User: How can a binder cover exposed hydrophobic side chains and a strand edge while accommodating the charges around them? That is the problem posed by this site on Selenomonas CheY, a chemotaxis response regulator.

Target: MKILLAEDDRLSRDFLEGFMKVYGDCDSAADGMEAIDNVLESMKMHEPYGLLCLDLMLPKVDGLKVLEIVRRLEEQYHVPAAERMRVIIMTAIADVNVIDQAFKLGCDAYASKPIDTEKIQKVMADLGLAQ

Starting 88-residue minibinder: MRKKLIKEIIKVLKKHGAEYKIEAEGESLEITISKDGLSKETVEKIMKEILEVVLEIAGKIPFMTREDDEENNTQILKYELEGLDEDN

Folding the sequences together gives this model.
Amino acid sequence: MKILLAEDDRLSRDFLEGFMKVYGDCDSAADGMEAIDNVLESMKMHEPYGLLCLDLMLPKVDGLKVLEIVRRLEEQYHVPAAERMRVIIMTAIADVNVIDQAFKLGCDAYASKPIDTEKIQKVMADLGLAQ
Amino acid sequence: MRKKLIKEIIKVLKKHGAEYKIEAEGESLEITISKDGLSKETVEKIMKEILEVVLEIAGKIPFMTREDDEENNTQILKYELEGLDEDN
């Protein structure tokens, strides 16, 4: 499984990569534009990401807009709902309206920072991504 | 917090006339909501109101997922809540 980690803080990105590499090959994006470019390139190359770990607080293009755009790309490429990339939001934002909007835009999970590795393992299992 | 949280979630579900199942194990809480007889807008309102209750009582952002089970016409909400099992 290919995994994209969209996080602008290098220490957070390095920690997340070290944890997530057991689930698949990880690419990193430090801003929202890079995240969108990576997703689009992966679809053009017929090697789509299976998982996007997405912080909402990203430079250039914020995470909610990234989510909206990547879901539109999947629709344009006629990706069936059962085969679409899983999206886990990983952020410090605790606003009910933001969380509700993230799910309405099509994220599959929402996880708080700091990331609890036991809790994220449970989320990975709930999404059918554990081994 | 388990008893209080489940009680308040049930109030939301009953307010909207939803059929439901609630399972709690350890720090995991799972809520299954039947979509039968409910509009998409009502199901969305139920989920938002449940989220409001969870955030207020837990005092922290839980780890959460949402799954639409089309086969059973249900919406499944899963929360991983630190301290949930300490109410028992």
């Amino acid at each position: 499984m290919k995994i994209l980690l969209a996080e602008d803080d290098r220490l957070s990105r390095d920690f997340l990569e070290g944890f997530m590499k057991v689930y698949g090959d990880c690419d990193s994006a430090a801003d929202g534009m890079e995240a969108i470019d990576n997703v689009l390139e992966s679809m053009k190359m017929h090697e789509p990401y299976g998982l996007l770990c997405l912080d909402l607080m990203l430079p250039k293009v914020d995470g909610l807009k990234v989510l909206e755009i990547v879901r539109r790309l999947e629709e344009q490429y006629h990706v069936p709902a059962a085969e679409r990339m899983r999206v886990i939001i990983m952020t410090a934002i605790a606003d009910v309206n933001v969380i509700d909007q993230a799910f309405k835009l099509g994220c599959d999970a929402y996880a708080s920072k700091p990331i609890d590795t036991e809790k994220i393992q449970k989320v990975m299992a709930d999404l059918g991504l554990a081994q | 917090m388990r008893k209080k949280l489940i009680k308040e979630i049930i109030k939301v579900l009953k307010k909207h006339g939803a059929e439901y199942k609630i399972e709690a194990e350890g720090e995991s809480l799972e809520i299954t909501i039947s979509k039968d007889g409910l509009s998409k807008e009502t199901v969305e309102k139920i989920m938002k109101e449940i989220l409001e209750v969870v955030l207020e009582i837990a005092g922290k952002i839980p780890f959460m997922t949402r799954e639409d089970d089309e086969e059973n016409n249900t919406q499944i909400l899963k929360y991983e809540l630190e301290g949930l099992d300490e109410d028992n």

Expert: Every structure and binding change here is a computational prediction, not an observation. Each round is compared with the baseline, the best design so far.

User: The first replacement puts phenylalanine in place of binder Glu52, which touches target Val96 from helix 2. Is predicted binding up, down or flat?

Expert: Down. The ring reaches only Val96, while binder Arg66 loses its backbone hydrogen bond to target Asp108. The bulk may disturb strand pairing.

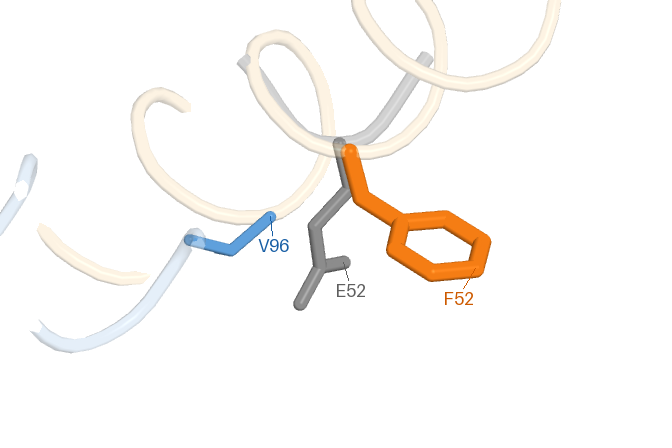
Phenylalanine (orange) in place of Glu52 (gray), beside target Val96 (blue). These views use one predicted model apiece and draw its polar contacts as dashes; some don't hold up in repeat predictions, and the text doesn't count them.

User: Next come lysine in place of Glu41, without steady contacts in helix 2, and threonine in place of Phe63, which meets target Ala111, Ile115, Asp116, Lys119, Ile120 and Val123 from strand 3. Is this a stronger binder?

Expert: Yes, it is predicted stronger, and both enter the baseline. Lys41 makes no steady contact and Thr63 keeps only Val123. The contacts don't explain the gain, and neither replacement can take sole credit.

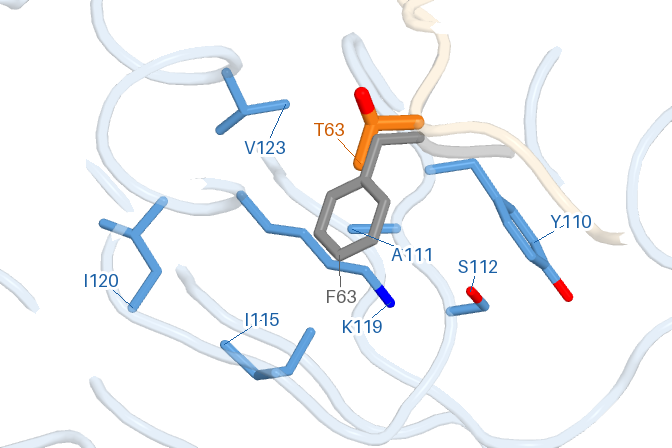
Threonine in place of Phe63, near target Ala111, Lys119 and Val123.

User: Does methionine in place of Leu55, on helix 2 against target Val96, reduce affinity?

Expert: No, computed affinity is about the same, so leucine stays. Methionine also reaches target Ile99, without evident benefit.

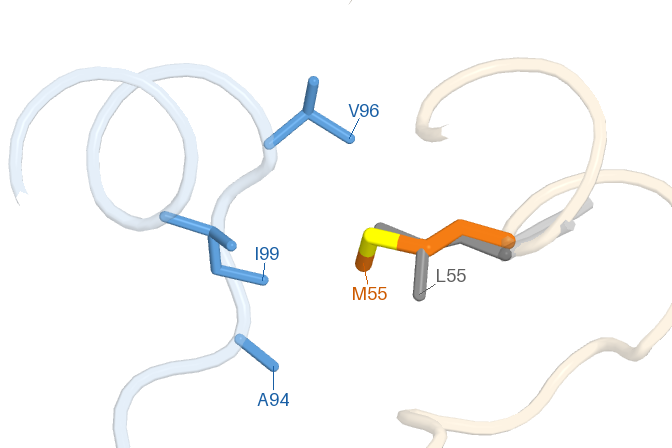
Methionine in place of Leu55, near target Val96 and Ile99.

User: Pair that replacement with isoleucine in place of Met64, which touches target Ile99, Phe103 and Tyr110 from strand 3. Is that likely to hurt?

Expert: No, the modelled interaction probably stays the same, as does the baseline. Ile64 keeps the backbone bond to Tyr110 but loses Ile99, which Met55 picks up, perhaps compensating.

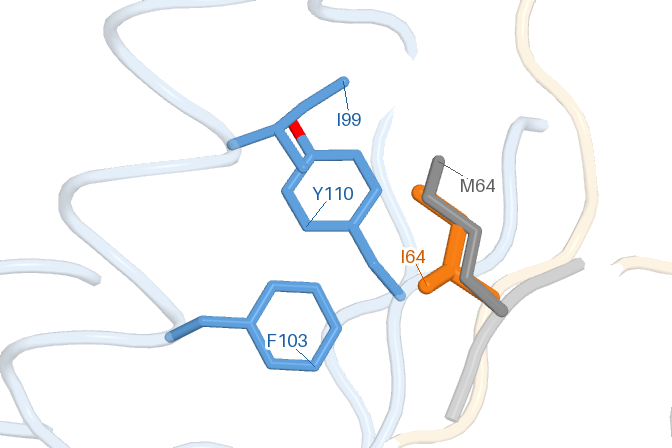
Isoleucine in place of Met64, near target Ile99, Phe103 and Tyr110.

User: With arginine in place of Leu55, against target Val96, is binding up, down or flat?

Expert: Up in the prediction, so Arg55 is kept. It still touches Val96, now joined by binder Ile61. Its hydrocarbon stem may preserve packing while its charged tip suits the wet edge of the patch.

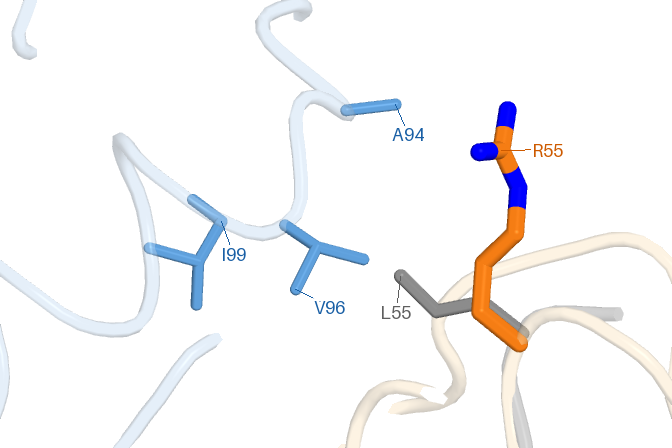
Arginine in place of Leu55, near target Ala94, Val96 and Ile99.

User: Now take valine in place of Ile61, a loop residue touching target Ala94, Val96, Ile99 and Tyr110, and leucine in place of Glu80, on strand 4 by target Lys122 and Asp126. Is binding stronger?

Expert: No, it is expected to bind about as well, and neither is kept. Val61 loses Val96, while Leu80 lies against target Glu118, Lys119 and Lys122. The effects may cancel.

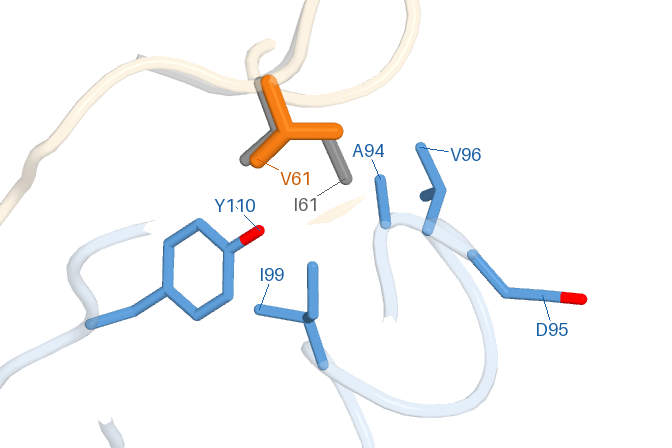
Valine in place of Ile61, near target Ala94, Ile99 and Tyr110.

User: Consider phenylalanine in place of Thr63, which only grazes the target, and tyrosine in place of Arg66, which rests on target Phe103 from strand 3 and bonds to Asp108's backbone. Do they reduce affinity?

Expert: Yes, predicted affinity falls. Phe63 regains broad packing and Tyr66 keeps both contacts. Losing positive charge near target Asp100 may matter, though the two effects can't be separated.

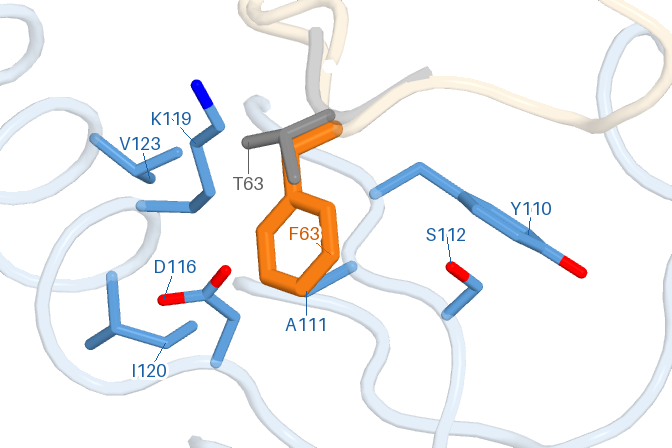
Phenylalanine in place of Thr63, near target Ala111, Ile120 and Val123.

User: Is isoleucine in place of Leu51, which covers target Val96 and Ile99 from helix 2, likely to hurt?

Expert: No, little change is predicted, and leucine stays. Ile51 touches only Val96, which may be enough hydrophobic cover.

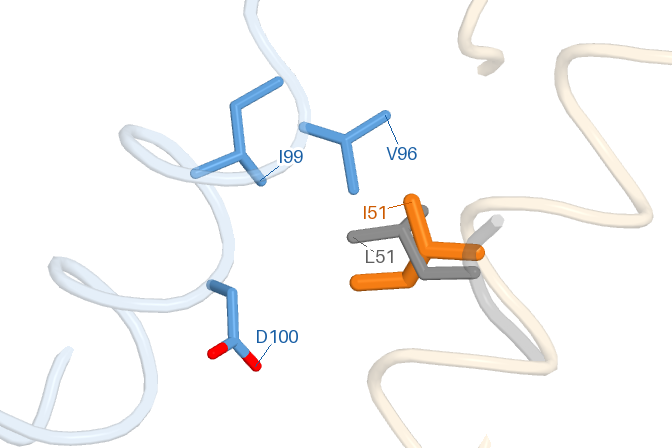
Isoleucine in place of Leu51, near target Val96, Ile99 and Asp100.

User: What about tyrosine in place of Ile61, amid target Ala94, Val96, Ile99 and Tyr110: up, down or flat?

Expert: Computed binding goes down. Tyrosine keeps those neighbours, but binder Arg55 loses Val96, suggesting that the ring crowds the patch.

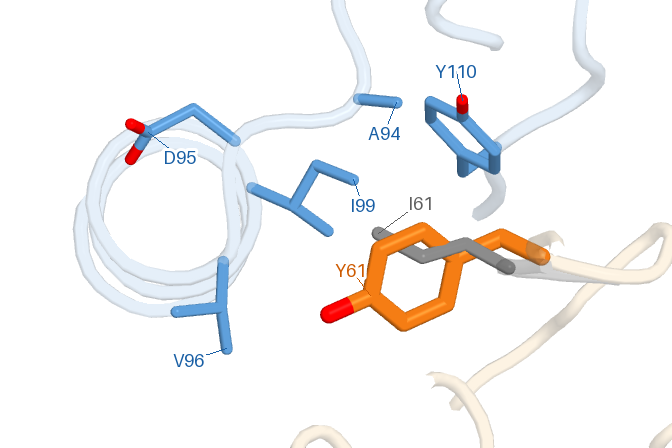
Tyrosine in place of Ile61, near target Val96, Ile99 and Tyr110.

User: Do isoleucine in place of Arg55, on target Val96, and leucine in place of Arg66, by target Phe103 and Asp108, make a stronger binder?

Expert: No, it is predicted to be far weaker. Those contacts survive, but binder Met64 stops packing against target Tyr110. Removing two positive charges near target aspartates is a plausible cause.

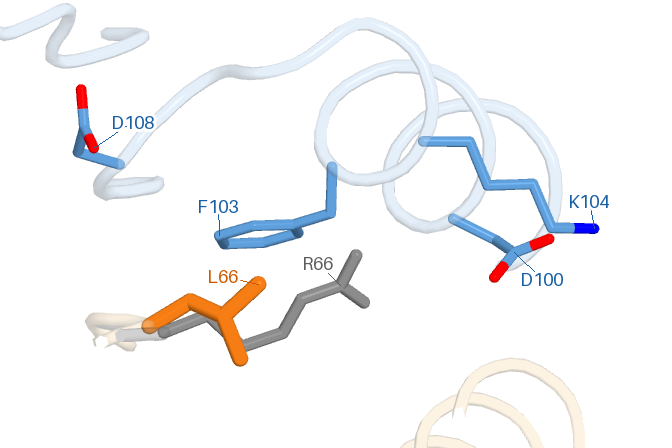
Leucine in place of Arg66, near target Asp100, Phe103 and Asp108.

User: Try threonine in place of Lys48, which meets target Asn97 and Asp100 from helix 2, and phenylalanine in place of Thr65, which meets target Ala109, Asp126 and Leu127 from strand 3. Is affinity reduced?

Expert: Yes, modelled affinity drops sharply. Thr48 hydrogen-bonds to Asp100 instead of Asn97, and Phe65 loses Ala109. Either the lost lysine or an oversized ring could be responsible.

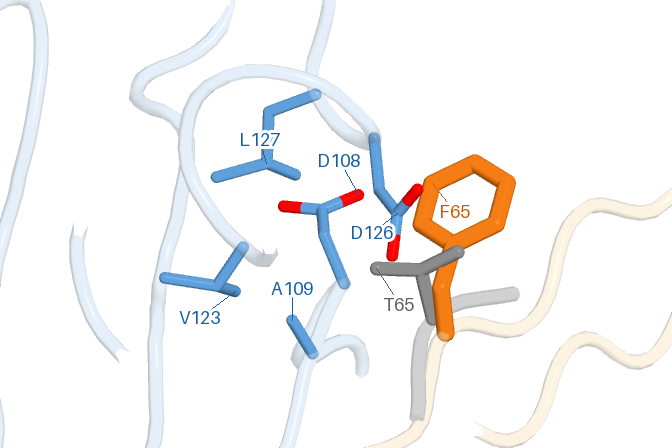
Phenylalanine in place of Thr65, near target Ala109, Asp126 and Leu127.

User: Would asparagine in place of Leu51, on target Val96 and Ile99, together with serine in place of Arg66, by target Phe103 and Asp108, hurt the interaction?

Expert: Yes, a large loss is predicted. Asn51 trades hydrophobic packing for a hydrogen bond to target Asp100, while Ser66 keeps arginine's contacts without its charge. Both losses may contribute.

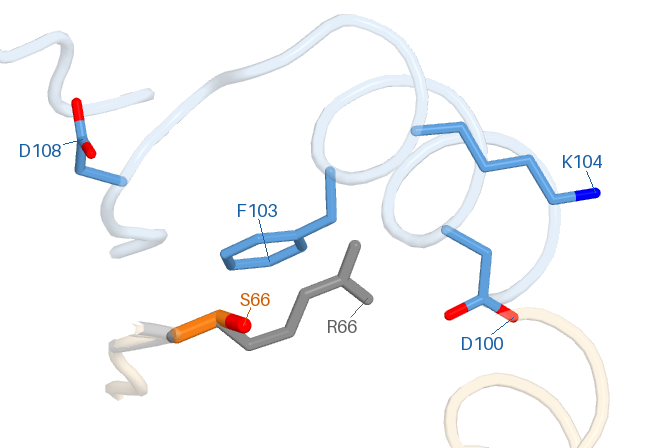
Serine in place of Arg66, near target Asp100, Phe103 and Asp108.

User: Take lysine in place of Thr63, which brushes target Lys119 and Val123, and valine in place of Arg66, on target Phe103. Up, down or flat?

Expert: Far down, by prediction. The variant has no reliable placement, so its contacts are unknown. Repulsion from Lys119 and the loss of arginine are only possibilities.

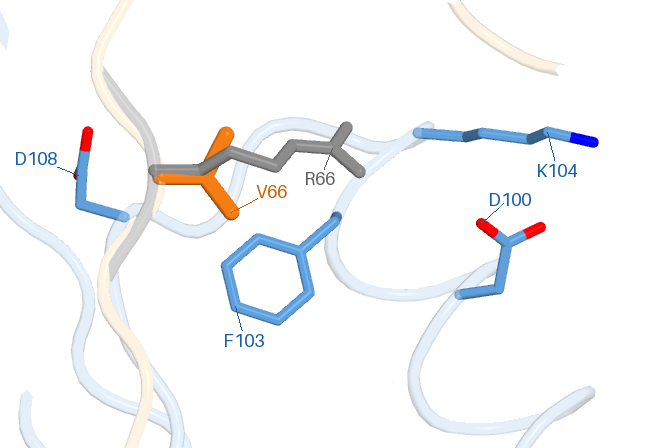
Valine in place of Arg66, overlaid on the baseline pose near target Asp100 and Phe103.

User: Is binding stronger with glutamate in place of both Lys14 in helix 1 and Thr74 in strand 4, neither in steady contact with the target?

Expert: No, expected binding is similar, and the baseline stands. Neither glutamate engages the target, which probably explains it.

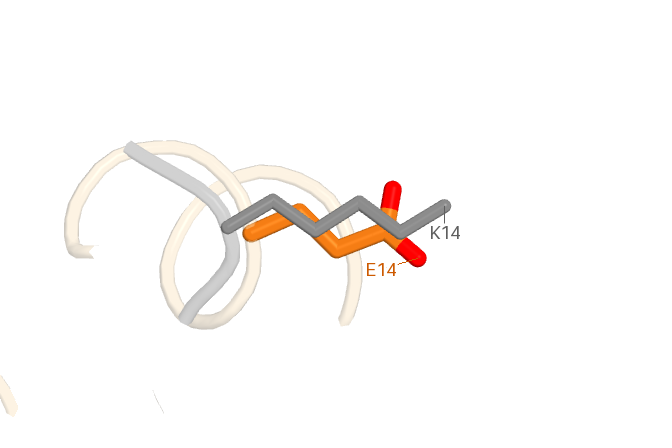
Glutamate in place of Lys14, with no target residue close enough to draw.

User: Next are asparagine in place of Pro62, which skims target Tyr110 from strand 3, and arginine in place of Lys78, on strand 4 against target Asp126. Do they reduce affinity?

Expert: No, they raise predicted affinity, and both are kept. Asn62 touches target Lys119 and forms backbone hydrogen bonds with target Ser112, while Arg78 stays on Asp126. Binder Ile61 also bonds to Ser112, and Arg55 to the backbone of target Ala94. Replacing proline supplies a backbone NH and may extend strand pairing, though Arg78 could contribute too.

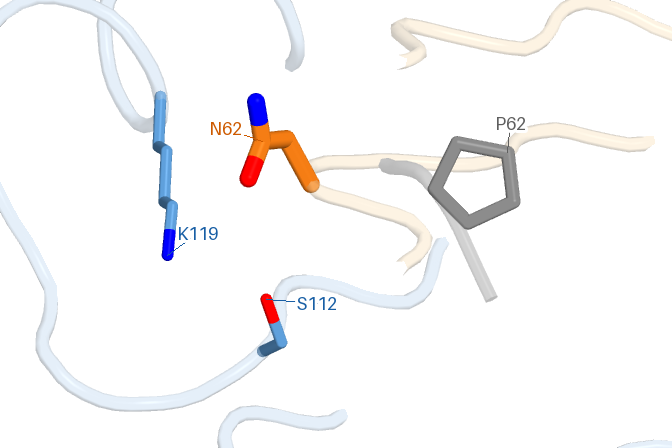
Asparagine in place of Pro62, near target Ser112 and Lys119.

User: Is aspartate in place of Glu80, which forms a salt bridge with target Lys122, likely to hurt?

Expert: No, the computed interaction stays about level, and glutamate remains. The shorter Asp80 touches Lys122 without the bridge, suggesting that the bridge adds little.

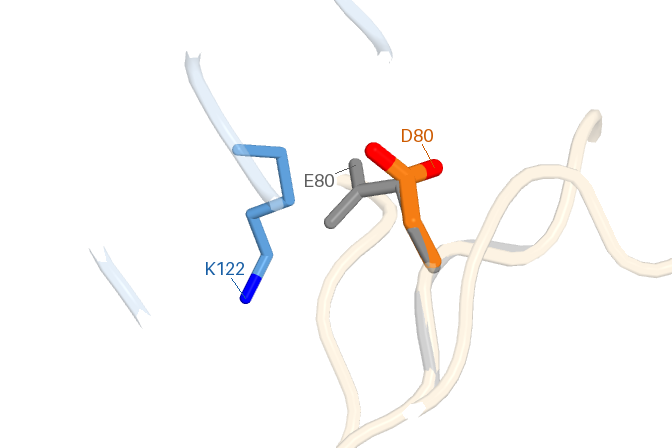
Aspartate in place of Glu80, beside target Lys122.

User: Which design is best overall?

Expert: The one carrying Lys41, Arg55, Asn62, Thr63 and Arg78, which has a confidently modelled interface and is predicted to bind far better than the start.

Its sequence: MRKKLIKEIIKVLKKHGAEYKIEAEGESLEITISKDGLSKKTVEKIMKEILEVVREIAGKINTMTREDDEENNTQILRYELEGLDEDN

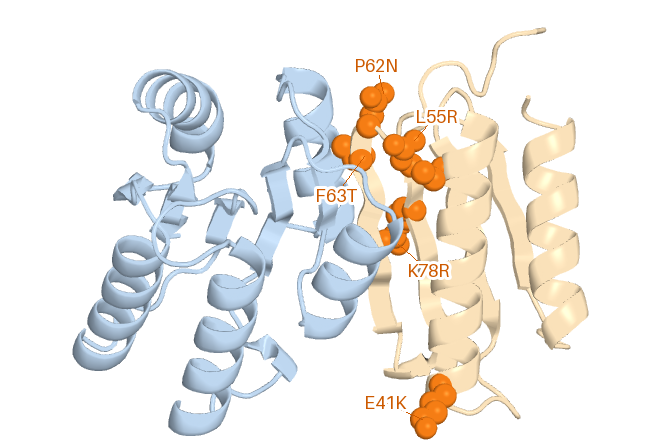
The final complex, with the target pale blue, the binder pale orange and changed side chains as orange spheres.

User: What does this target want from a binder?

Expert: The predictions favor a binder strand paired with the target's edge, Asn62 with target Ser112 and Met64 with target Tyr110, with small threonines at 63 and 65. They favor medium aliphatic side chains at binder positions 51, 61 and 64 over target Val96, Ile99, Phe103 and Tyr110.

Around that core they favor long, positive side chains: Arg55 over target Val96, Lys48 by target Asn97, Arg78 by target Asp126, and Arg66 on target Phe103, salt-bridged to Asp100 in the final model. Only Arg55's benefit is isolated. Every variant lacking Arg66 fares worse, but each carries a second replacement.

The predictions disfavor aromatic rings at binder positions 52 and 61 and, on paired evidence, a ring at 65 or a polar residue at 51. Extra contacts alone don't ensure better predicted binding.